# Nanobody design against a MobA-like NTP transferase domain

The target is a bacterial MobA-like NTP transferase domain-containing protein.

Target sequence: MTVIDNMPPSASLSLTPLILAAGFSSRMKNSNRNRPHYPKALLEIRPGVTFLEEIYRKVSVFSDRVIVVLGSDKDEILARVNIPRSEIVYNADFEKGMFSSVKEGLSRLSRGKAFMINPVDCPGVRQSTYEGLIRQWEKSPEKIHIPSFEGRRGHPAIYPAGLVGDILSSPDELGGGLKFFLEKEKDLILHFDTDDKGVIIDVDTFTDYEKLADALEERKK

Starting nanobody: EVQLVESGGGVVQPGGSLRLSCAASGFTYRPLVMYWYRQAAGIERELIASIDSFGRTDYVDSVKGRFTISRDNSENTMYLQMNSLRAEDTGLYYCTALSPVPDEDGFLAVALYWGQGTLVTVSS

Modelled complex:
Amino acid sequence: MTVIDNMPPSASLSLTPLILAAGFSSRMKNSNRNRPHYPKALLEIRPGVTFLEEIYRKVSVFSDRVIVVLGSDKDEILARVNIPRSEIVYNADFEKGMFSSVKEGLSRLSRGKAFMINPVDCPGVRQSTYEGLIRQWEKSPEKIHIPSFEGRRGHPAIYPAGLVGDILSSPDELGGGLKFFLEKEKDLILHFDTDDKGVIIDVDTFTDYEKLADALEERKK
Amino acid sequence: EVQLVESGGGVVQPGGSLRLSCAASGFTYRPLVMYWYRQAAGIERELIASIDSFGRTDYVDSVKGRFTISRDNSENTMYLQMNSLRAEDTGLYYCTALSPVPDEDGFLAVALYWGQGTLVTVSS
């Protein structure tokens, strides 16, 4: 008897989001001013909703499994947000940079799965942008899908399953990290043109934080 | 400008109660976390209670079960209900608030703001 398990109860959710939240607090420290440390992931996009929670909610709409990569702020973050521990990946080598976090997250990825990368400092992407990006990916699943606002590449980006092996076999200190693979595989890149400026708002400066707030206010009109 | 103004301090007998208030103003964004610190004579300031924007609270062991921190985000006001007061609770009580700010280079940082303090004296 052939046991064909129609187990993928979420066959329409074959894409695994990776939320990168390791090492995103070191740029917020001012060790020379006696300022307290605070994780960027726990900054609020709106009252009572952190960056991490906002991204997690949005990506959970289209996937039943999310991978969240944490670093130095792991314990503080997990005390404040309710994410299943089975979805948490700790990168002990977070000081090696963002590429090491990508590799650590991919080590938990099911074989043959495509993945989406959403840095925690990019919390302002519209739900409709995720939907459009996924629909484009479904038509060309072998391509790299990168949202573009006014000609500028943004986040989140979708990567095909075929790149996972090459990424995992690369050293953690690979120059350029994922940018190296984007340059190497430039013929695989398909942009998703969008009017969502949230795709290019990576919160690193206080001005970026203000731009995020302004973009959200404009959506209410 | 940012201001934190404490009130409600005073003189009380052991076993008594006080309610401290802290009115916060001048913040562009709601504080991420607010704290109560206290300082007894000759001792460093100590963190005694915290409340975040989600209402999650934490306390040092010496006040746990006796003190209750609360926060009214709509009024930007924090409270400390202090019950079963002891002589060792005597000190200057500071309201503090943690908020996003730019650093010298414009990067996103956090700053802790302090009030002036309100004096609590527990004596018979």

The site combines hydrophobic surface at target Tyr38, Leu43, Phe206 and Tyr209 with charged residues such as Glu44 and Arg80. All three of the nanobody's binding loops (CDRs) reach it. Numbering runs sequentially along each chain, without an antibody scheme. Every structure here, and every gain, loss or neutral result, is computed rather than measured. Each trial modifies the incumbent, the best design so far.

## Trial 1: R30S, F107G

R30S with F107G is disfavored by the calculation. In CDR1, Arg30 forms a salt bridge with target Glu44 and rests against Pro47, while Phe107 in CDR3 lies against target Asp204. The variant cannot be placed reliably, and shortening either side chain could be responsible. The starting design remains the incumbent.

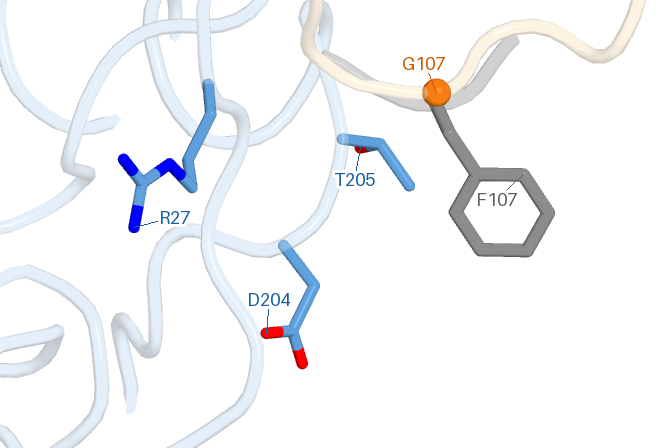
F107G beside target Arg27, Asp204 and Thr205, with the old side chain gray, the replacement orange and the target blue. Each close-up shows one of several predicted models, with close polar atoms joined by dashes; the description keeps to bonds found in a majority of the models.

## Trial 2: L112D

With L112D in CDR3, predicted affinity rises. Leucine touches only target Pro36. Aspartate instead meets target Met28 and Ser31, hydrogen-bonds with the backbones of Lys29 and Asn32, and forms a salt bridge with Arg33. Binder Tyr35 and Tyr37 also engage that arginine. An acidic residue probably suits this polar, basic stretch better than a hydrophobic one. L112D is carried forward.

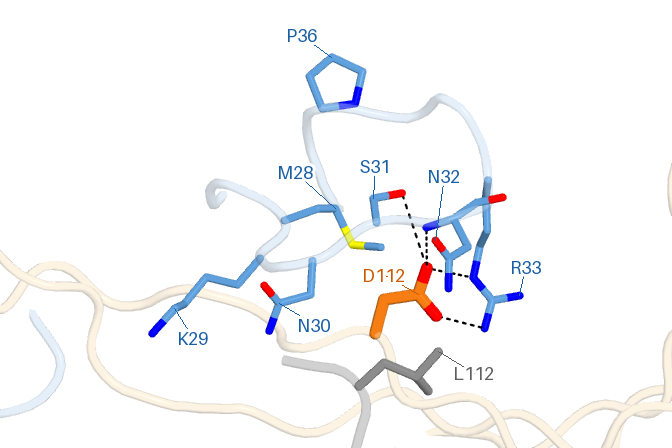
L112D with target Met28 through Arg33 and Pro36.

## Trial 3: L108Y, Y113W

The CDR3 pair L108Y and Y113W brings a large predicted loss. Binder Leu108 nestles among target Leu43, Thr205, Phe206 and Tyr209, whereas binder Tyr113 has no consistent contact. Tyrosine may be too bulky for the leucine's place, but no dependable pose emerges to check this. Neither replacement is kept.

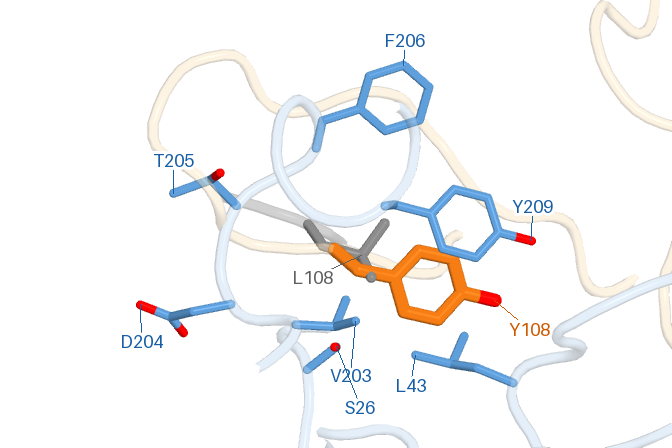
L108Y overlaid on the earlier pose, near target Leu43, Phe206 and Tyr209.

## Trial 4: F54W, L98P, P100I

Combining F54W, L98P and P100I makes predicted affinity fall sharply. In the incumbent, CDR2's Phe54 touches target Gly48. In CDR3, Leu98 meets target Met28, Arg33 and Tyr38, and Pro100 meets target Tyr209. Proline restricts the backbone, so adding one and removing another may reshape CDR3. The variant's placement is uncertain, and the incumbent stands.

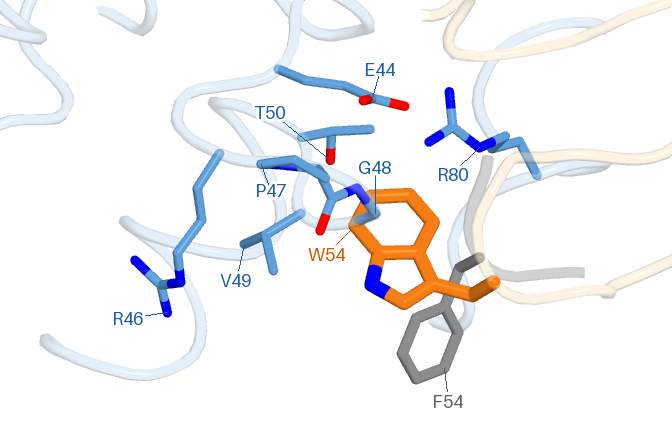
F54W overlaid on the earlier pose, near target Gly48, Thr50 and Arg80.

## Trial 5: Y29D, D52S, R56H

With Y29D, D52S and R56H, the nanobody is less likely to bind, by the model. Position 29 in CDR1 loses target Phe206 and Tyr209, and position 52 in CDR2 loses its salt bridge to target Arg80. Binder Arg56 pairs with target Glu53, close to the like charge of Arg80; histidine instead lies against target Ala79 and Arg80. The pose shifts, and lost aromatic packing and ion pairs may both contribute. The set is dropped.

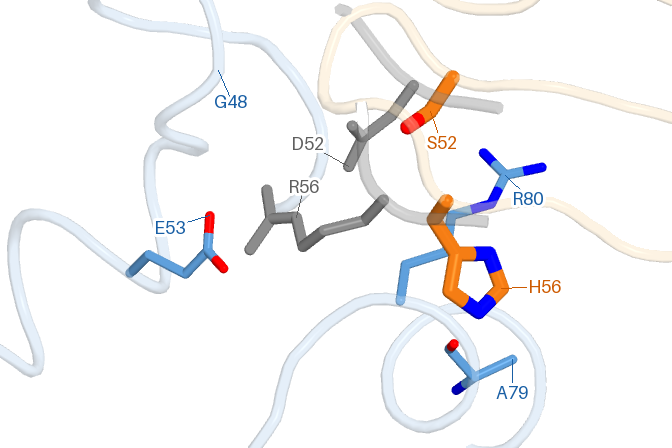
R56H and D52S with target Glu53, Ala79 and Arg80.

## Trial 6: Y35E, V110Y

Y35E with V110Y is strongly disfavored by the calculation and is discarded. Tyr35 in CDR1 leans on target Arg33. Val110 in CDR3 sits against target Met28 and Tyr38, pairing its backbone with Arg27 and Lys29. A large ring could crowd that pairing, though without a credible pose the cause stays open.

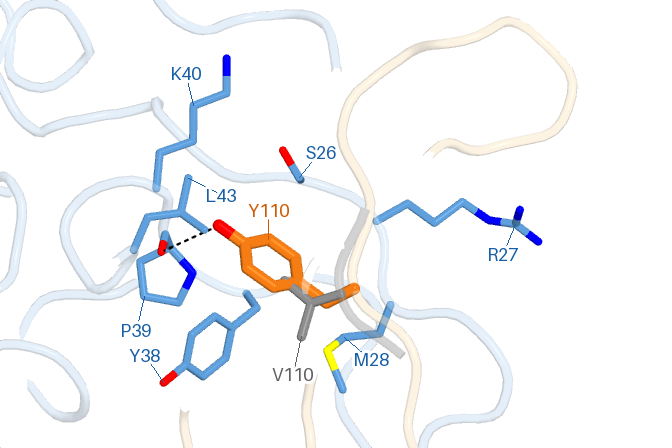
V110Y with target Arg27, Met28, Tyr38 and Leu43.

## Trial 7: S53N, V101W

After S53N and V101W, predicted affinity decreases greatly. Ser53 in CDR2 hydrogen-bonds to target Glu44 and the Gly48 backbone, while Val101 in CDR3 only grazes target Lys29 and Phe206. The variant has no well-defined placement. Asparagine may miss serine's bonding geometry, or tryptophan may lack room. The incumbent stays.

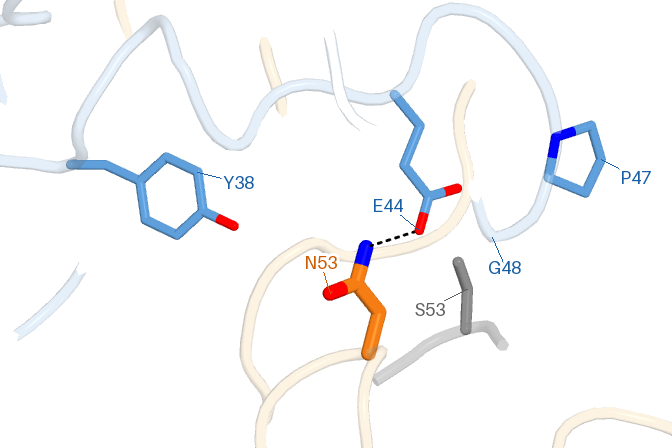
S53N with target Glu44, Pro47 and Gly48.

## Trial 8: S53T, F54N, G106Y

S53T, F54N and G106Y together give a large predicted loss and are not kept. The CDR2 replacements alter residues facing target Glu44 and Gly48. Gly106 in CDR3 bonds backbone to backbone with target Phe206, possibly in a conformation that tyrosine adopts poorly. No trustworthy pose is available to distinguish these effects.

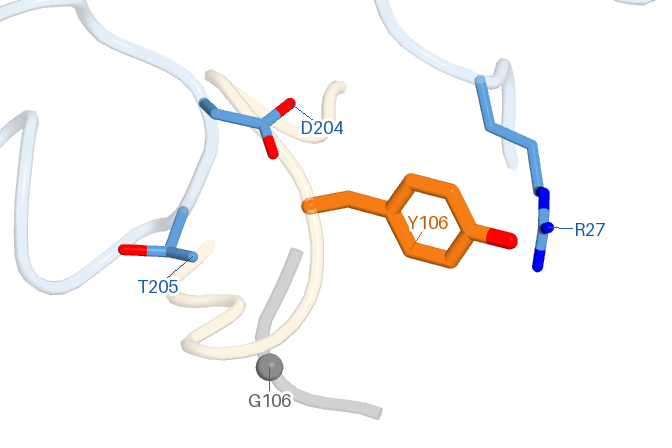
G106Y overlaid on the earlier pose, near target Arg27, Asp204 and Thr205.

## Trial 9: L32V, P102L

L32V plus P102L leaves the nanobody much less likely to bind, by the model. Leu32 in CDR1 spans target Tyr38, Leu43 and Glu44, and Pro102 in CDR3 rests on target Phe206. Valine's shorter reach or the loss of proline's rigidity could explain why no clear pose forms. Both are discarded.

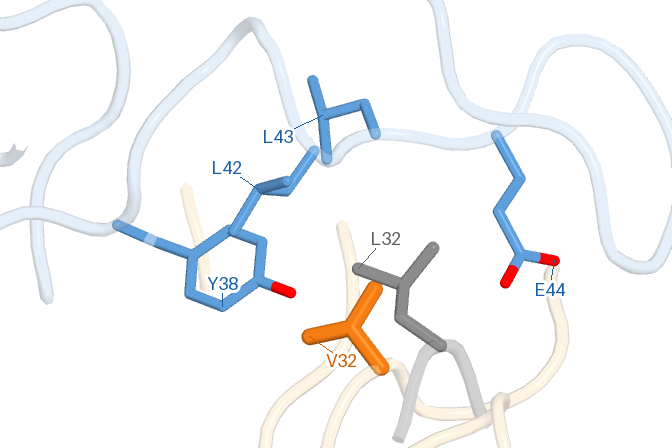
L32V with target Tyr38, Leu43 and Glu44.

## Trial 10: Y29F, F54S

Y29F with F54S yields a predicted gain. Binder Phe29 keeps target Phe206 and Tyr209 and adds Glu210, suggesting that the ring suffices without its hydroxyl. Binder Ser54 merely brushes target Gly48, where phenylalanine packs. Elsewhere, binder Thr28, Pro100 and Leu108 gain contacts, while Tyr35 and Tyr37 lose target Arg33. Neither replacement can take sole credit, and both enter the incumbent.

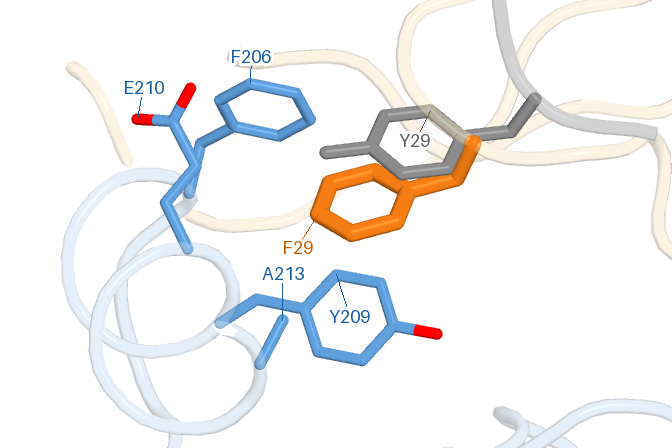
Y29F with target Phe206, Tyr209 and Glu210.

## Trial 11: V110W

With V110W, predicted affinity falls. Tryptophan retains target Met28 and Tyr38 and reaches Ser26, Leu42 and Leu43. However, binder Leu32 loses target Tyr38, binder Leu108 loses target Met28, and binder Asp52 loses its salt bridge to target Arg80. The larger ring seems to gain contacts at other residues' expense. Valine stays.

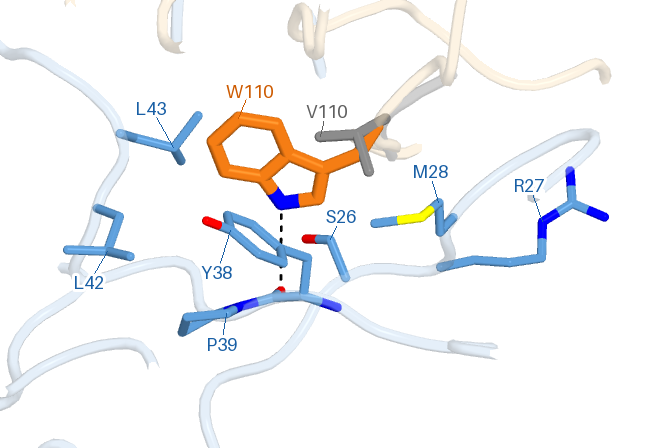
V110W with target Met28, Tyr38, Leu42 and Leu43.

## Trial 12: R30S, S54G, E104P

R30S, S54G and E104P are, as a set, heavily disfavored by the calculation. Binder position 30 now only skims target Pro47, position 54 stays marginal at target Gly48, and position 104 in CDR3 loses a faint contact with target Lys29. These small changes hardly explain the result. The pose also shifts, breaking binder Val110's backbone bond to target Lys29, which may matter more. None is kept.

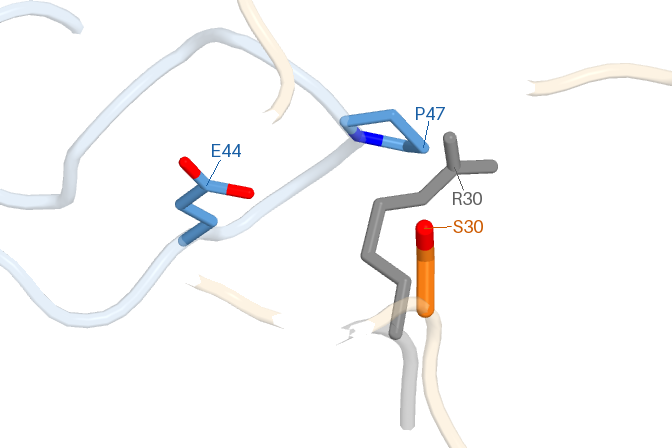
R30S with target Glu44 and Pro47.

## Trial 13: D52W, R56S, L108I

Under D52W, R56S and L108I, predicted affinity increases. Binder Trp52 lies against target Arg80 without aspartate's salt bridge, and Ser56 gives up arginine's contacts with target Ala79 and Arg80. Binder Ile108 keeps most of leucine's packing, trades target Met28 for Val203, and adds a backbone hydrogen bond to Ser26. An aromatic face against arginine or a better-fitting branched side chain may help. All three are carried forward.

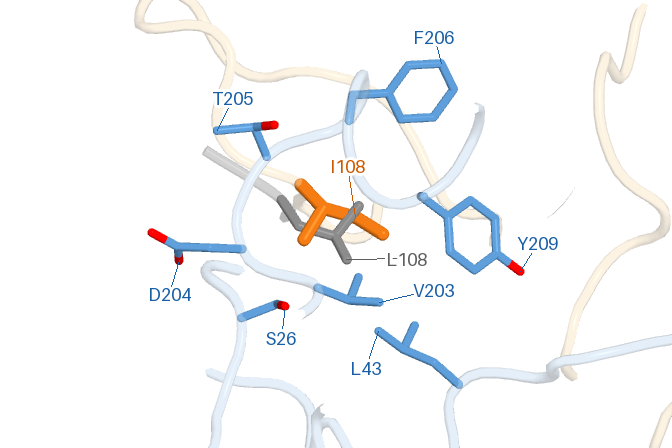
L108I with target Ser26, Leu43, Val203, Phe206 and Tyr209.

## Trial 14: D112E

D112E leaves predicted affinity about unchanged. Glutamate keeps the backbone bond to target Lys29 and contact with Ser31, but loses the Asn32 hydrogen bond and Arg33 salt bridge. Binder Tyr35 switches from target Arg33 to Arg35. General compatibility with this basic loop may count for more than one particular ion pair. The incumbent keeps aspartate.

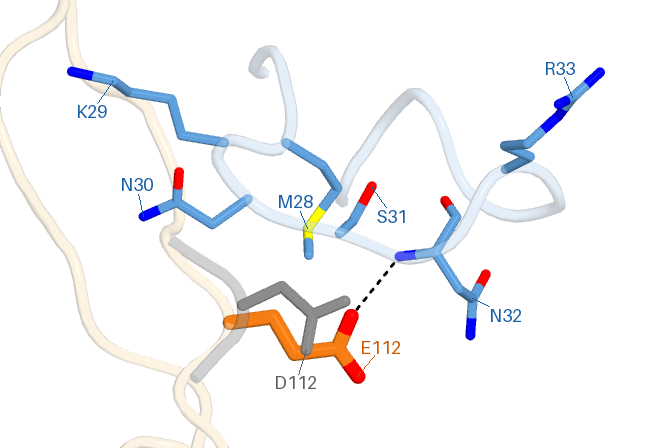
D112E with target Met28 through Arg33.

## Trial 15: L32W, G106L, V110L

L32W, G106L and V110L produce a steep predicted loss and are dropped. Binder Leu32 and Val110 both touch target Tyr38, and binder Gly106 bonds to the backbone of target Phe206. Every replacement adds bulk, so crowding is plausible, although the variant cannot be positioned with any certainty.

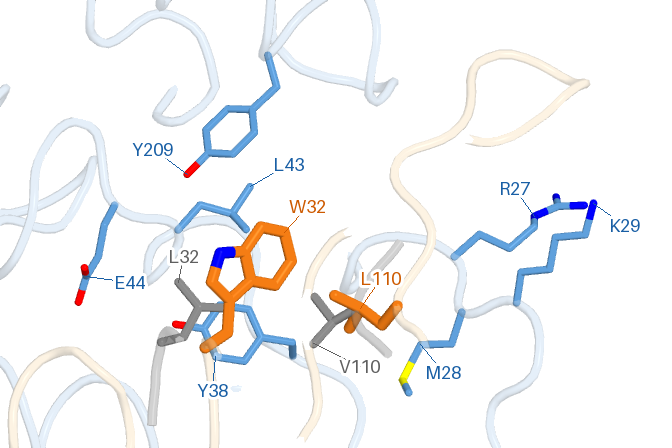
L32W and V110L with target Met28, Tyr38, Leu43 and Glu44.

## Trial 16: R30I, I108Q

With R30I and I108Q, predicted affinity falls markedly. Binder Arg30 rests on target Pro47, and binder Ile108 sits among target Leu43, Val203, Phe206 and Tyr209. Glutamine's polar amide probably suits that hydrophobic setting poorly, but its effect is not isolated and the pose is unresolved. The incumbent holds.

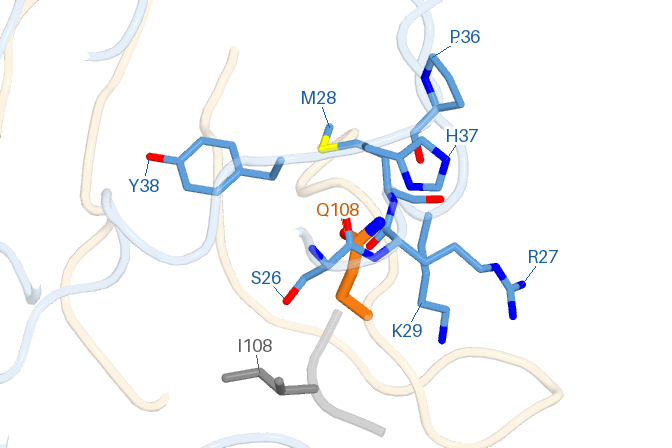
I108Q overlaid on the earlier pose, with target Ser26, Met28 and Tyr38.

## Trial 17: S53H, T96E, I108Q

S53H, T96E and I108Q make the nanobody far less likely to bind, by the model. Besides altering the packing at binder position 108, they risk Ser53's hydrogen bonds to target Glu44 and Gly48, and the bond from CDR3's Thr96 to target Arg33. No convincing pose results. Glutamine is again suspect but not tested alone, and nothing is carried forward.

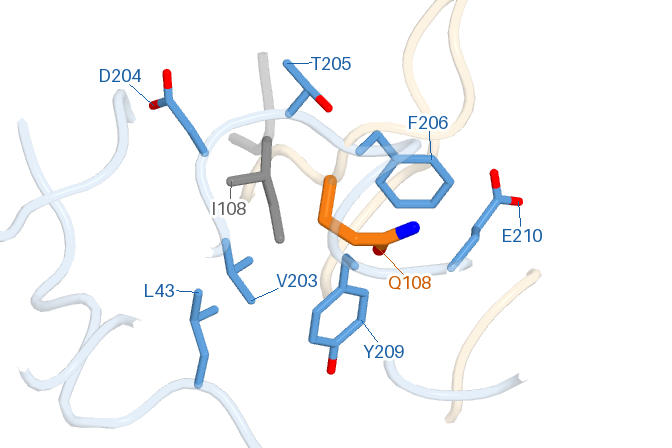
I108Q overlaid on the earlier pose, with target Leu43, Val203, Phe206 and Tyr209.

## What the predictions favor

The best design comes from trial 13. It carries Y29F, D52W, F54S, R56S, L108I and L112D, and shows a large predicted gain over the start, with a confidently modelled interface.

Final nanobody: EVQLVESGGGVVQPGGSLRLSCAASGFTFRPLVMYWYRQAAGIERELIASIWSSGSTDYVDSVKGRFTISRDNSENTMYLQMNSLRAEDTGLYYCTALSPVPDEDGFIAVADYWGQGTLVTVSS

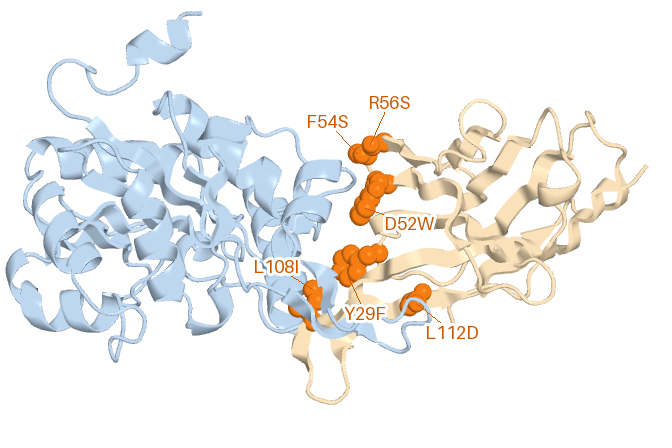
The final complex, with the target pale blue, the binder pale orange and side chains that differ from the start as orange spheres.

The predictions favor a CDR3 that pairs with the target's backbone: binder Gly106 and Ile108 with target Phe206 and Asp204, and binder Val110 and Asp112 along target Arg27 to Lys29. Position 108 suits a branched hydrophobic side chain, and 110 a compact one such as valine. Position 112, facing the loop around target Arg33, suits an acid, with aspartate and glutamate about equal.

Around this core, the favored binder has an aromatic ring at 29 against target Phe206 and Tyr209, leucine at 32 against target Tyr38 and Leu43, and a small hydrogen-bonding serine at 53 beside target Glu44. Binder Trp52 and Asp58 engage target Arg80, while positions 54 and 56 can be small.

The calculations discourage tryptophan at binder position 110. Less certainly, because the evidence comes from combined replacements, they discourage glutamine or tyrosine at 108, added bulk at 53 or 106, resizing Leu32, and removing Arg30 or the CDR3 prolines.